User: What is the target, and where does the binder sit?

Reply: The target is a VOC domain-containing protein, possibly just one domain of it, and the binder is a nanobody. The site spans helix, strands and loops. All structures and binding outcomes here come from calculation, and none from measurement.

User: Here are the starting sequences, each numbered sequentially along its chain.

Target: MSPAMDTLGARERRIDYIEFASADLEASRAFFAQVFGWQFQAYGPDYLAFNDGRLDGGFYRAAAAPPADTGPLVVLYADDLAPVLEQFAAAGGQIVKPVFGFPGGSRFHFREPGGTTLAVWSERSV

Nanobody: QVQLQESGGGLVQPGGSLRLSCAASGTRSGFRHMGWYRQAPGKERELVASIVSIDFTYYAESVEGRFTISRDNVKNTLYLQMNSLKPEDTAMYYCRDVFSGSWGQGTQVTVSS

Predicted structure:
């Protein structure tokens, strides 16, 4: 893959930054670093910036976990869900919807330790 | 590849001002998570100021109210305006793109009477 991604030109009118509320910033950091390899930078005790290799974002401290099915669903991609699932419980993730199939692949939903629900999908069927 | 070049350091009296510049190329986040760090002799590098998110910047407590980080996207340059300088601000100042891990070569700031 060439470094042809022009992040300045490709940003126009696209999703450019995502922020999550977290009831436990260190637990969120550890989970996403362990399972998905995200990089983190703290800015004071109440904010963590992250980069997932494609997108910048942040976690901010919240007093309570977000309600389970509120807000947009962020869906991550993995080539194979099995290795991700093997790492999941040890890292503090909670499966909310077990793996299910659909014509384009498979997906599961989870709650990360800071309280946000996300999903992971794969082009692989199960 | 991110390339960073600092300039604008020098010798200044207490209470004086300096403006540091960081010429940048290849940045991926439009100066987000870019910042200024400093290193005094015998100490570790410390974060001084950073552009953090789309709506705010971060400053270390020791410089808040005296230093201002800013950017000029036309010139591809990150700035640090340093006012009310104190001897404790004496250090080598570095520009960094946090998530690429890139550093500039540094520019010396010396505050002495």
């Amino acid at each position: 893959m060439s470094p042809a991604m022009d992040t300045l030109g490709a940003r126009e009118r696209r999703i450019d930054y995502i922020e999550f509320a977290s009831a436990d910033l260190e637990a969120s950091r550890a989970f996403f670093a362990q399972v998905f390899g995200w990089q983190f930078q703290a800015y004071g005790p109440d904010y963590l910036a992250f980069n997932d290799g494609r997108l910048d974002g942040g976690f901010y401290r919240a007093a309570a976990a977000p309600p389970a099915d509120t807000g947009p669903l962020v869906v991550l991609y993995a080539d194979d869900l099995a290795p991700v699932l093997e790492q999941f419980a040890a890292a503090g993730g909670q499966i909310v919807k077990p793996v299910f199939g659909f014509p384009g692949g498979s997906r599961f939903h989870f709650r990360e330790p800071g309280g946000t629900t996300l999903a992971v999908w794969s082009e692989r069927s199960v | 590849q991110v390339q960073l070049q600092e300039s604008g350091g020098g010798l200044v009296q207490p209470g004086g001002s300096l403006r540091l510049s960081c010429a940048a190329s290849g940045t991926r986040s439009g100066f987000r998570h870019m910042g200024w760090y400093r290193q005094a002799p015998g100490k570790e590098r410390e974060l001084v100021a950073s552009i953090v998110s789309i709506d705010f910047t971060y400053y270390a407590e020791s410089v808040e109210g005296r230093f201002t980080i800013s950017r000029d996207n036309v010139k591809n340059t990150l700035y640090l305006q340093m006012n009310s300088l104190k001897p404790e601000d004496t250090a080598m100042y570095y520009c960094r793109d946090v998530f690429s891990g890139s550093w500039g070569q540094g520019t010396q700031v010396t505050v002495s009477s």

Which target residues form the site?

Reply: They are helical T7, L8 and R11; strand residues E19, Q39 to A42, Y47, A49 to N51 and D56; and loop residues M5, D16, Y17, Y43 and G44. Each variant is compared with the parent, the best design so far.

User: What does R32Y do in the nanobody's CDR1?

Reply: Predicted affinity is lower. R32 forms salt bridges with target D16 and D56, hydrogen-bonds to the D16 backbone and packs against Y17, though it lies near the like-charged R11. Neutral tyrosine cannot keep the salt bridges, which may matter in this parent, but the variant's placement is too uncertain to tell.

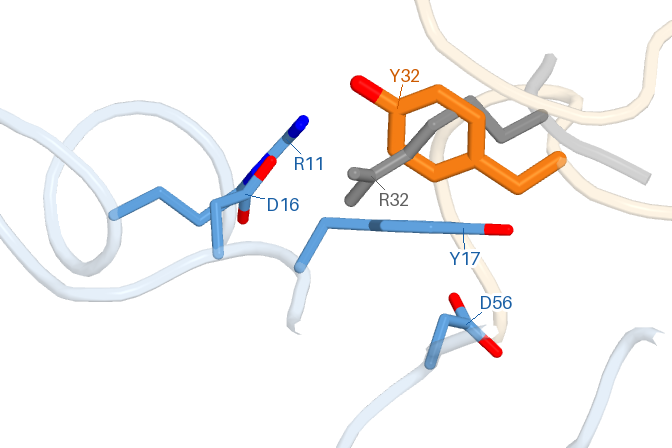
R32Y near target R11, D16, Y17 and D56, with the old side chain gray, the new one orange and target residues blue. Here and below, any dashes link polar atoms that lie close in one sampled model; the text follows the consensus of the predictions, so the two can differ.

User: And R28E+R32Y+F99S?

Reply: The calculation strongly disfavors it. Binder R28 has no lasting contact, but F99 in CDR3 lies against target Q39, F40, Q41, A49, F50 and N51. Serine is too small to cover that surface, and the R32 salt bridges go too. No reliable pose emerges, and blame cannot be divided.

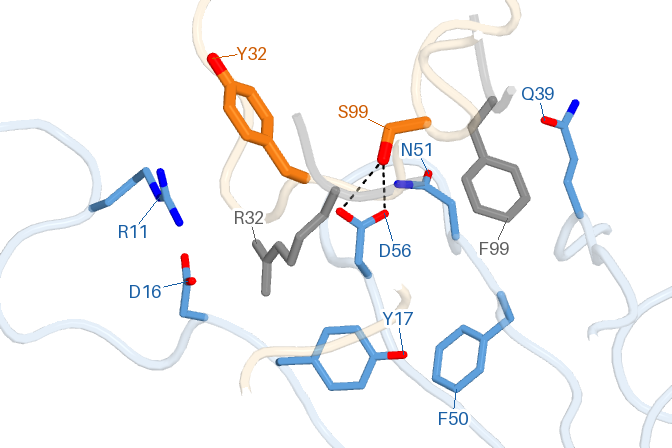
F99S and R32Y with target D16, Y17, Q39 and F50.

User: What about F99Y alone?

Reply: It is expected to hurt. Tyrosine keeps the ring and adds only a hydroxyl, yet the complex is no longer modelled with confidence. Perhaps the strand surface around target F50 has no room or partner for a polar tip.

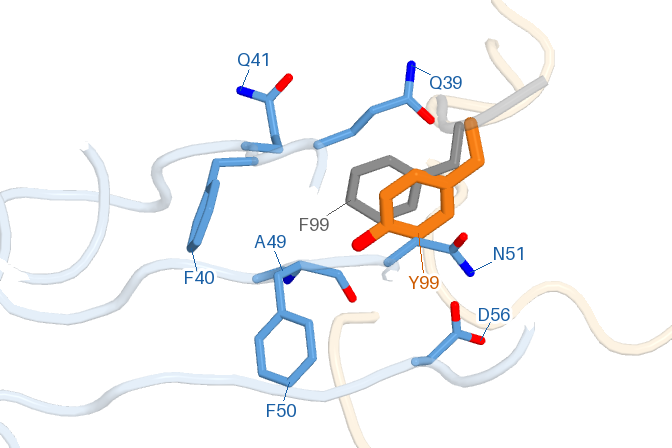
F99Y beside target Q39, A49, F50 and N51.

User: How does S29D+V52T+Y58W fare?

Reply: It is disfavored by the calculation. Binder S29 grazes target R11 and D56, so aspartate there could meet both attraction and repulsion. In CDR2, V52 packs against target Y43 and Y47, and Y58 against Y43. Threonine adds polarity and tryptophan adds bulk, but with the pose unresolved, the cause stays open.

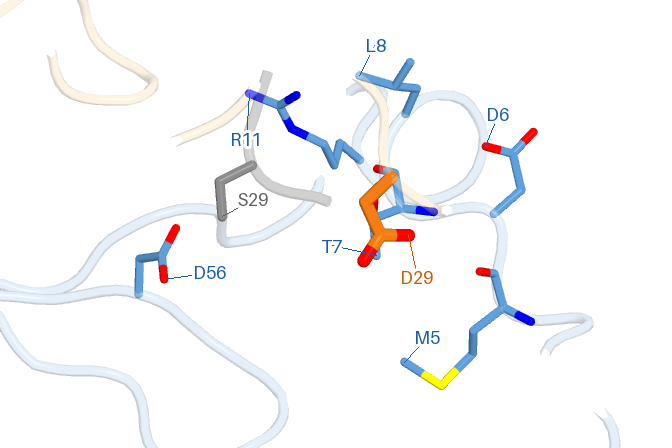
S29D near target R11 and D56, with the variant laid onto the parent's pose.

User: What happens with R28P+S50P+S53T?

Reply: Predicted affinity is essentially unchanged. Binder P50 still packs against target Y43 but lacks serine's hydrogen bond to it. T53 loosens contact with Y17, P28 brushes R11, and V52 leaves Y47. Meanwhile, binder H33 and Y37 gain hydrogen bonds to target Y43 and Q41 respectively, and binder F56 meets Y43. Gains and losses appear to cancel, and the parent stays.

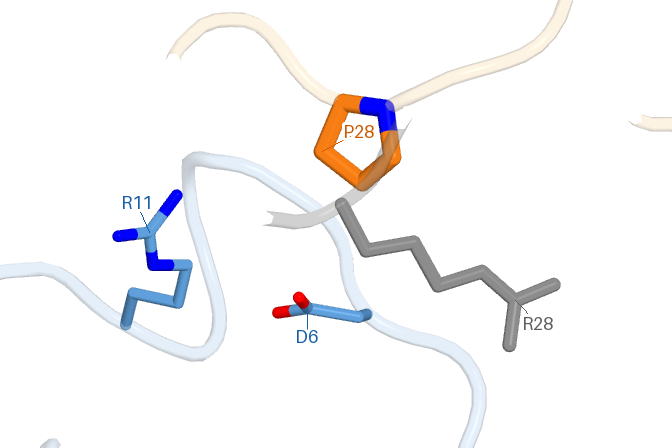
R28P near target D6 and R11, with the old binder laid onto the new pose.

User: And T27H+R96Y+F99L?

Reply: This is expected to hurt badly. Binder T27 has no stable contact and R96 only skims target Q41, leaving F99 the likeliest suspect: leucine is hydrophobic but offers the strands no flat ring. That is tentative, given the combined edits and uncertain placement.

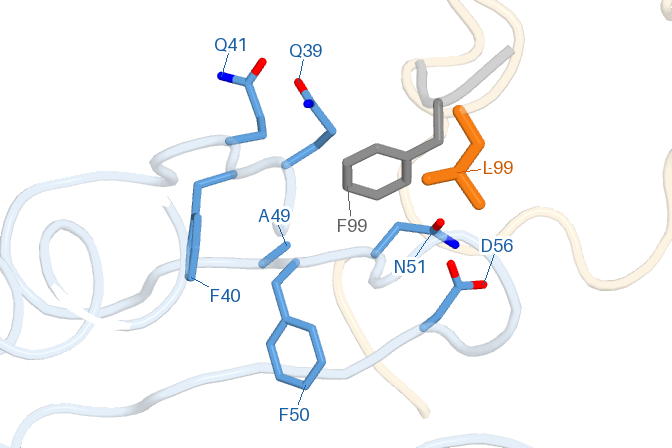
F99L among target Q39, Q41, A49 and F50.

User: What comes of R32Y+H33N+G101N?

Reply: The calculation favors it, and it becomes the parent. Binder Y32 replaces the salt bridges with a hydrogen bond to target D16 and packing against D16, Y17 and D56. N33 trades histidine's packing on Y17 and D56 for a hydrogen bond to Y43, which binder F56 now also touches. Position 101 makes no steady contact before or after. Since R32Y alone is disfavored, context matters; the smaller N33 may make room for tyrosine, though no variant isolates that.

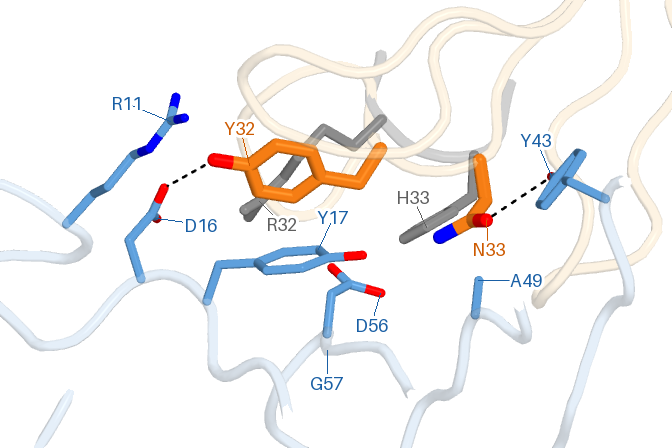
R32Y and H33N with target D16, Y17, Y43 and D56.

User: What does V98L do in CDR3?

Reply: Predicted affinity is much lower. Binder V98 rests against target Q41, directly beside F99. The longer leucine may crowd that spot or shift its neighbor, although there is no trustworthy pose to check.

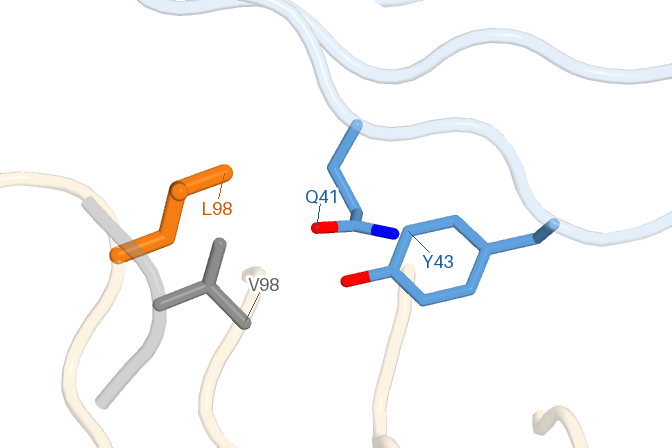
V98L beside target Q41 and Y43.

User: How about Y32D+I54K+V98P?

Reply: It is expected to hurt. Binder D32 forms a salt bridge with target R11, but gives up tyrosine's contacts and sits close to the acidic D16 and D56, where repulsion plausibly outweighs the gain. K54 loses isoleucine's faint touch on Y17. P98 keeps the packing against Q41, and binder S29 gains a hydrogen bond to D56.

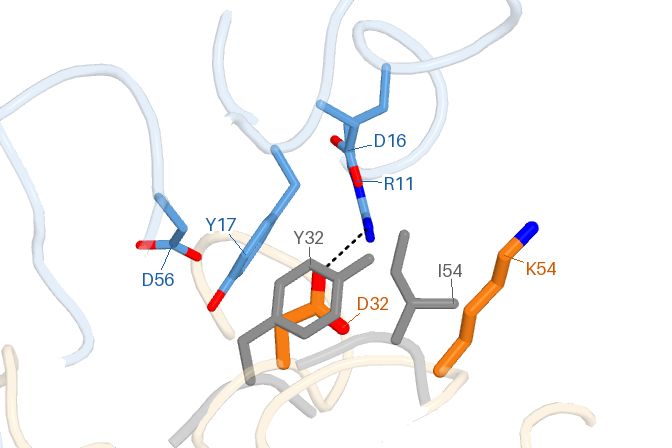
Y32D and I54K with target R11, D16, Y17 and D56.

User: And S53R in CDR2?

Reply: It is heavily disfavored by the calculation. Serine packs against target Y17, whereas arginine reaches Y47 and E19, forming a salt bridge with the latter. Binder Y58 also picks up target G44. These contacts look attractive and do not explain the result, though leaving Y17 or confining a long, charged side chain may be costly.

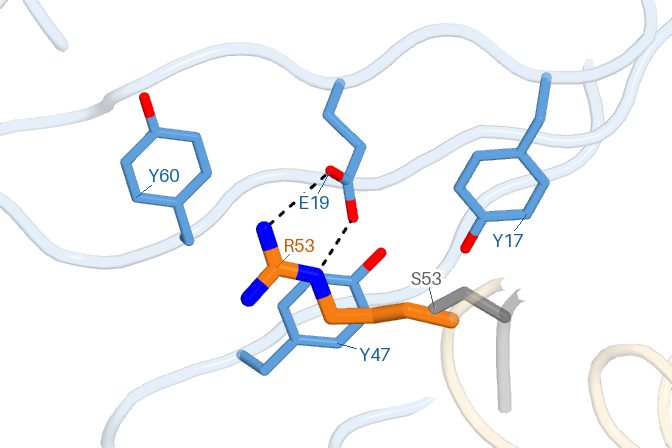
S53R among target Y17, E19 and Y47.

User: What is the effect of Y58N?

Reply: Predicted affinity falls sharply. Binder Y58 lays its ring against target Y43, and small, polar asparagine cannot supply that surface. The new pose is uncertain, but this lone edit suggests that the aromatic packing matters.

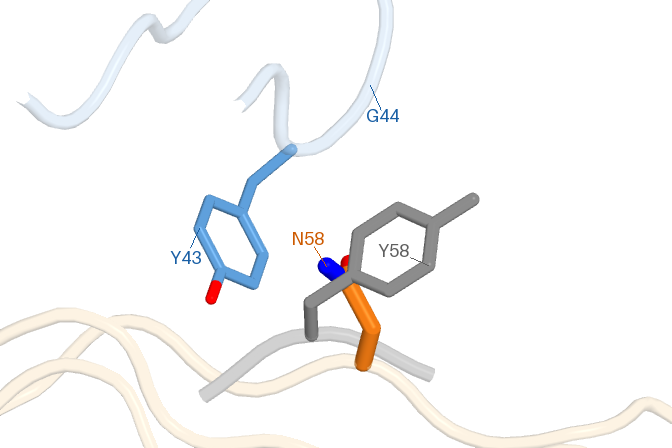
Y58N next to target Y43 and G44.

User: And F99D?

Reply: The calculation disfavors it by a wide margin, and finds no dependable pose. Aspartate removes the ring spanning the target's strands and puts a charge by uncharged residues such as A49 and F50, probably losing packing while paying to shed water.

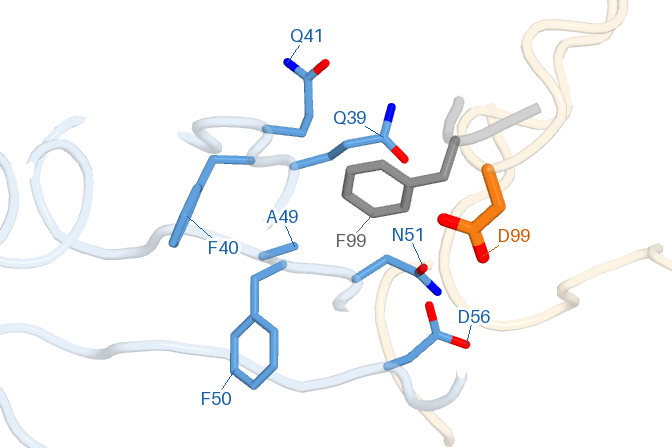
F99D near target Q39, A49 and F50, with the variant laid onto the parent's pose.

User: What about G30W+S50Y+Y58W?

Reply: Together they are expected to hurt greatly. Binder G30 lightly touches target R11, while S50 and Y58 both pack against Y43, with S50 also hydrogen-bonding to it. Enlarging both might overcrowd Y43, but the binder cannot be placed reliably, and no single edit can be blamed.

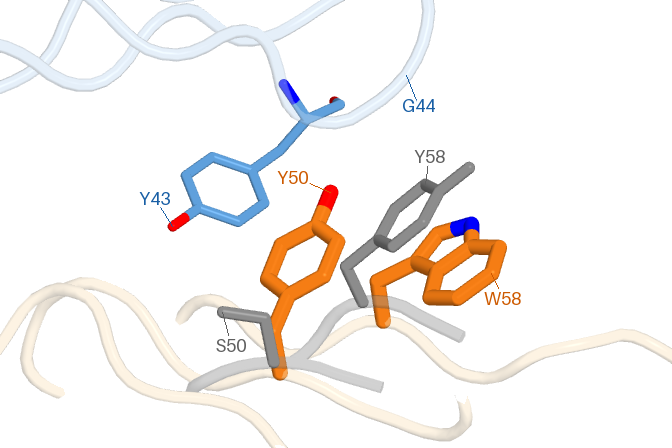
S50Y and Y58W around target Y43 and G44.

User: How does R28K+V52I+S53Q compare?

Reply: Predicted affinity is far lower. Binder I52 keeps valine's contacts with target Y43 and Y47, Q53 still meets Y17, and K28 grazes T7. Binder F56 loses its packing against Y43, perhaps displaced by the larger CDR2 side chains, but the contacts hardly account for so large a drop.

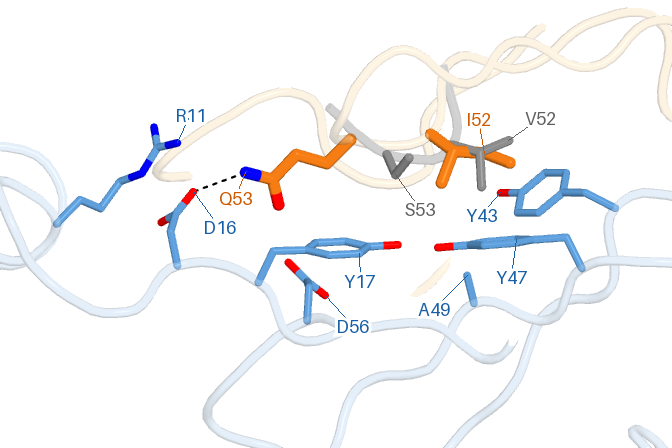
V52I and S53Q with target Y17, Y43 and Y47.

User: And Y32F+N33I+F99V?

Reply: This variant is strongly disfavored by the calculation. The new side chains at binder positions 32 and 33 cannot hydrogen-bond to target D16 and Y43, and valine covers less of the strands than F99. Any of these could contribute, as the pose is unsettled.

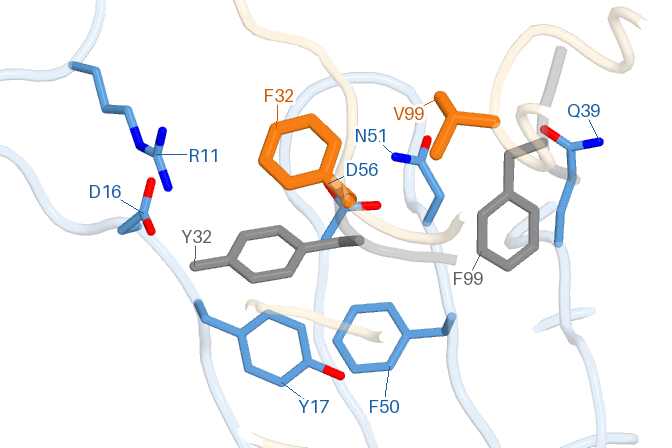
F99V and Y32F near target D16, Y17 and F50, with the variant laid onto the parent's pose.

User: What does I54P do in CDR2?

Reply: It is expected to help, and is carried forward. In the parent, I54 only brushes target Y17, whereas P54 packs against it. Proline's ring suits an aromatic face, and its restricted backbone may also steady the loop.

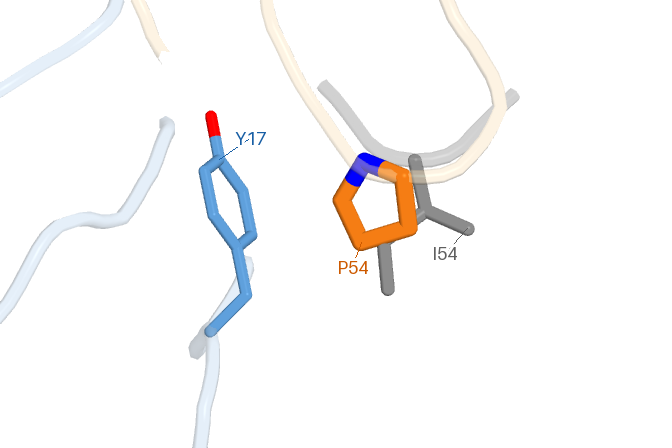
I54P beside target Y17.

User: What about S29G+F56I+F99H?

Reply: Predicted affinity drops steeply. Binder S29 has just a slight contact with target R11, but F56 now packs against both Y43 and Y47. Isoleucine removes that ring, and histidine makes position 99 smaller and more polar. Either could be responsible, with no credible pose to distinguish them.

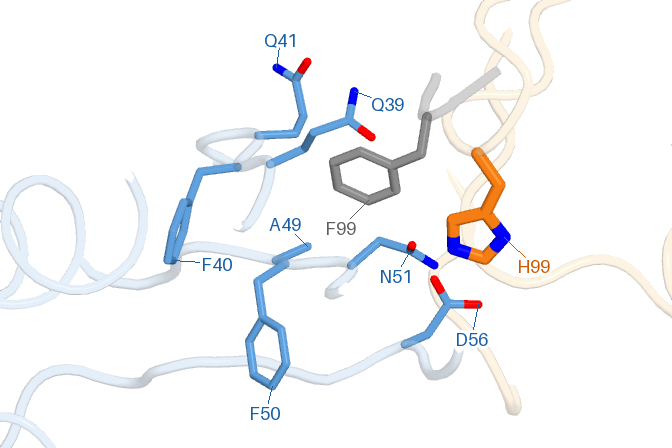
F99H near target Q39, A49 and F50, with the variant laid onto the parent's pose.

User: And G30Y+Y32L+R96K?

Reply: The calculation disfavors it. Binder Y30 packs against target R11, which glycine only skims. However, L32 keeps only Y17, losing the hydrogen bond to D16 and the packing against D16 and D56, while K96 loses a marginal contact with Q41. The losses at position 32 seem the likeliest cause.

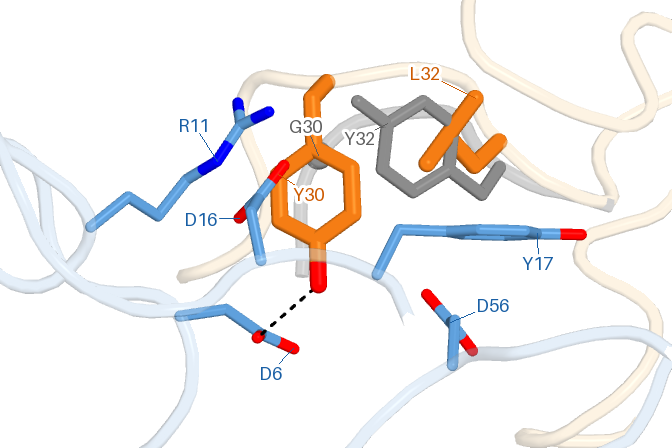
Y32L and G30Y with target R11, D16, Y17 and D56.

User: How does M34V+S50F+D55T fare?

Reply: Predicted affinity is higher, making this the new parent. Binder F50 gives up serine's hydrogen bond to target Y43 but packs a ring against it, while framework L47 loses contact with Y43. Aromatic packing may explain the gain. Positions 34 and 55 have no lasting target contact before or after, yet could act through loop shape, so the credit is shared.

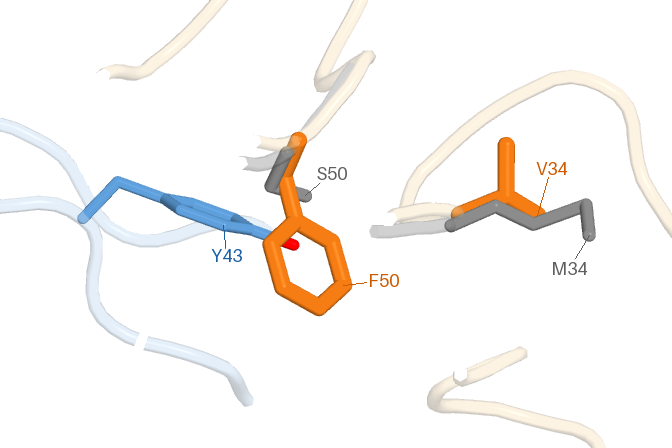
S50F and M34V with target Y43.

User: Which design is best overall?

Reply: That last parent, which carries R32Y+H33N+M34V+S50F+I54P+D55T+G101N. Its predicted affinity is far higher than the start's, and its interface is modelled with confidence.

Final nanobody: QVQLQESGGGLVQPGGSLRLSCAASGTRSGFYNVGWYRQAPGKERELVAFIVSPTFTYYAESVEGRFTISRDNVKNTLYLQMNSLKPEDTAMYYCRDVFSNSWGQGTQVTVSS

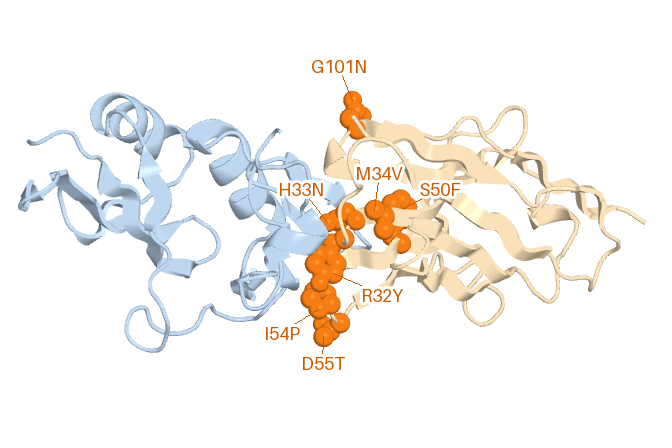
The final complex, with the target pale blue, the binder pale orange and side chains that differ from the start as orange spheres.

User: So what does this target want from a binder?

Reply: The predictions favor phenylalanine at binder position 99, across the strands around target F50, with compact V98 against Q41. Every variant replacing F99 is disfavored, even by tyrosine.

Around target Y43, they favor aromatic binder residues at 50, 56 and 58, valine at 52, and a hydrogen bond from N33. At target Y17, they favor small S53 and rigid P54. They also favor binder Y32, in company with N33, which in the final design hydrogen-bonds to target R11 and D16 and packs against D16, Y17 and D56. Binder F31 covers the helix at T7, L8 and R11, and T27 meets M5, though neither contact is tested alone.

The predictions argue against leucine at 98, arginine at 53, asparagine at 58 and, less directly, an acid at 32. They favor close-fitting rings and neutral hydrogen bonds here, and a new salt bridge alone does not ensure higher predicted affinity.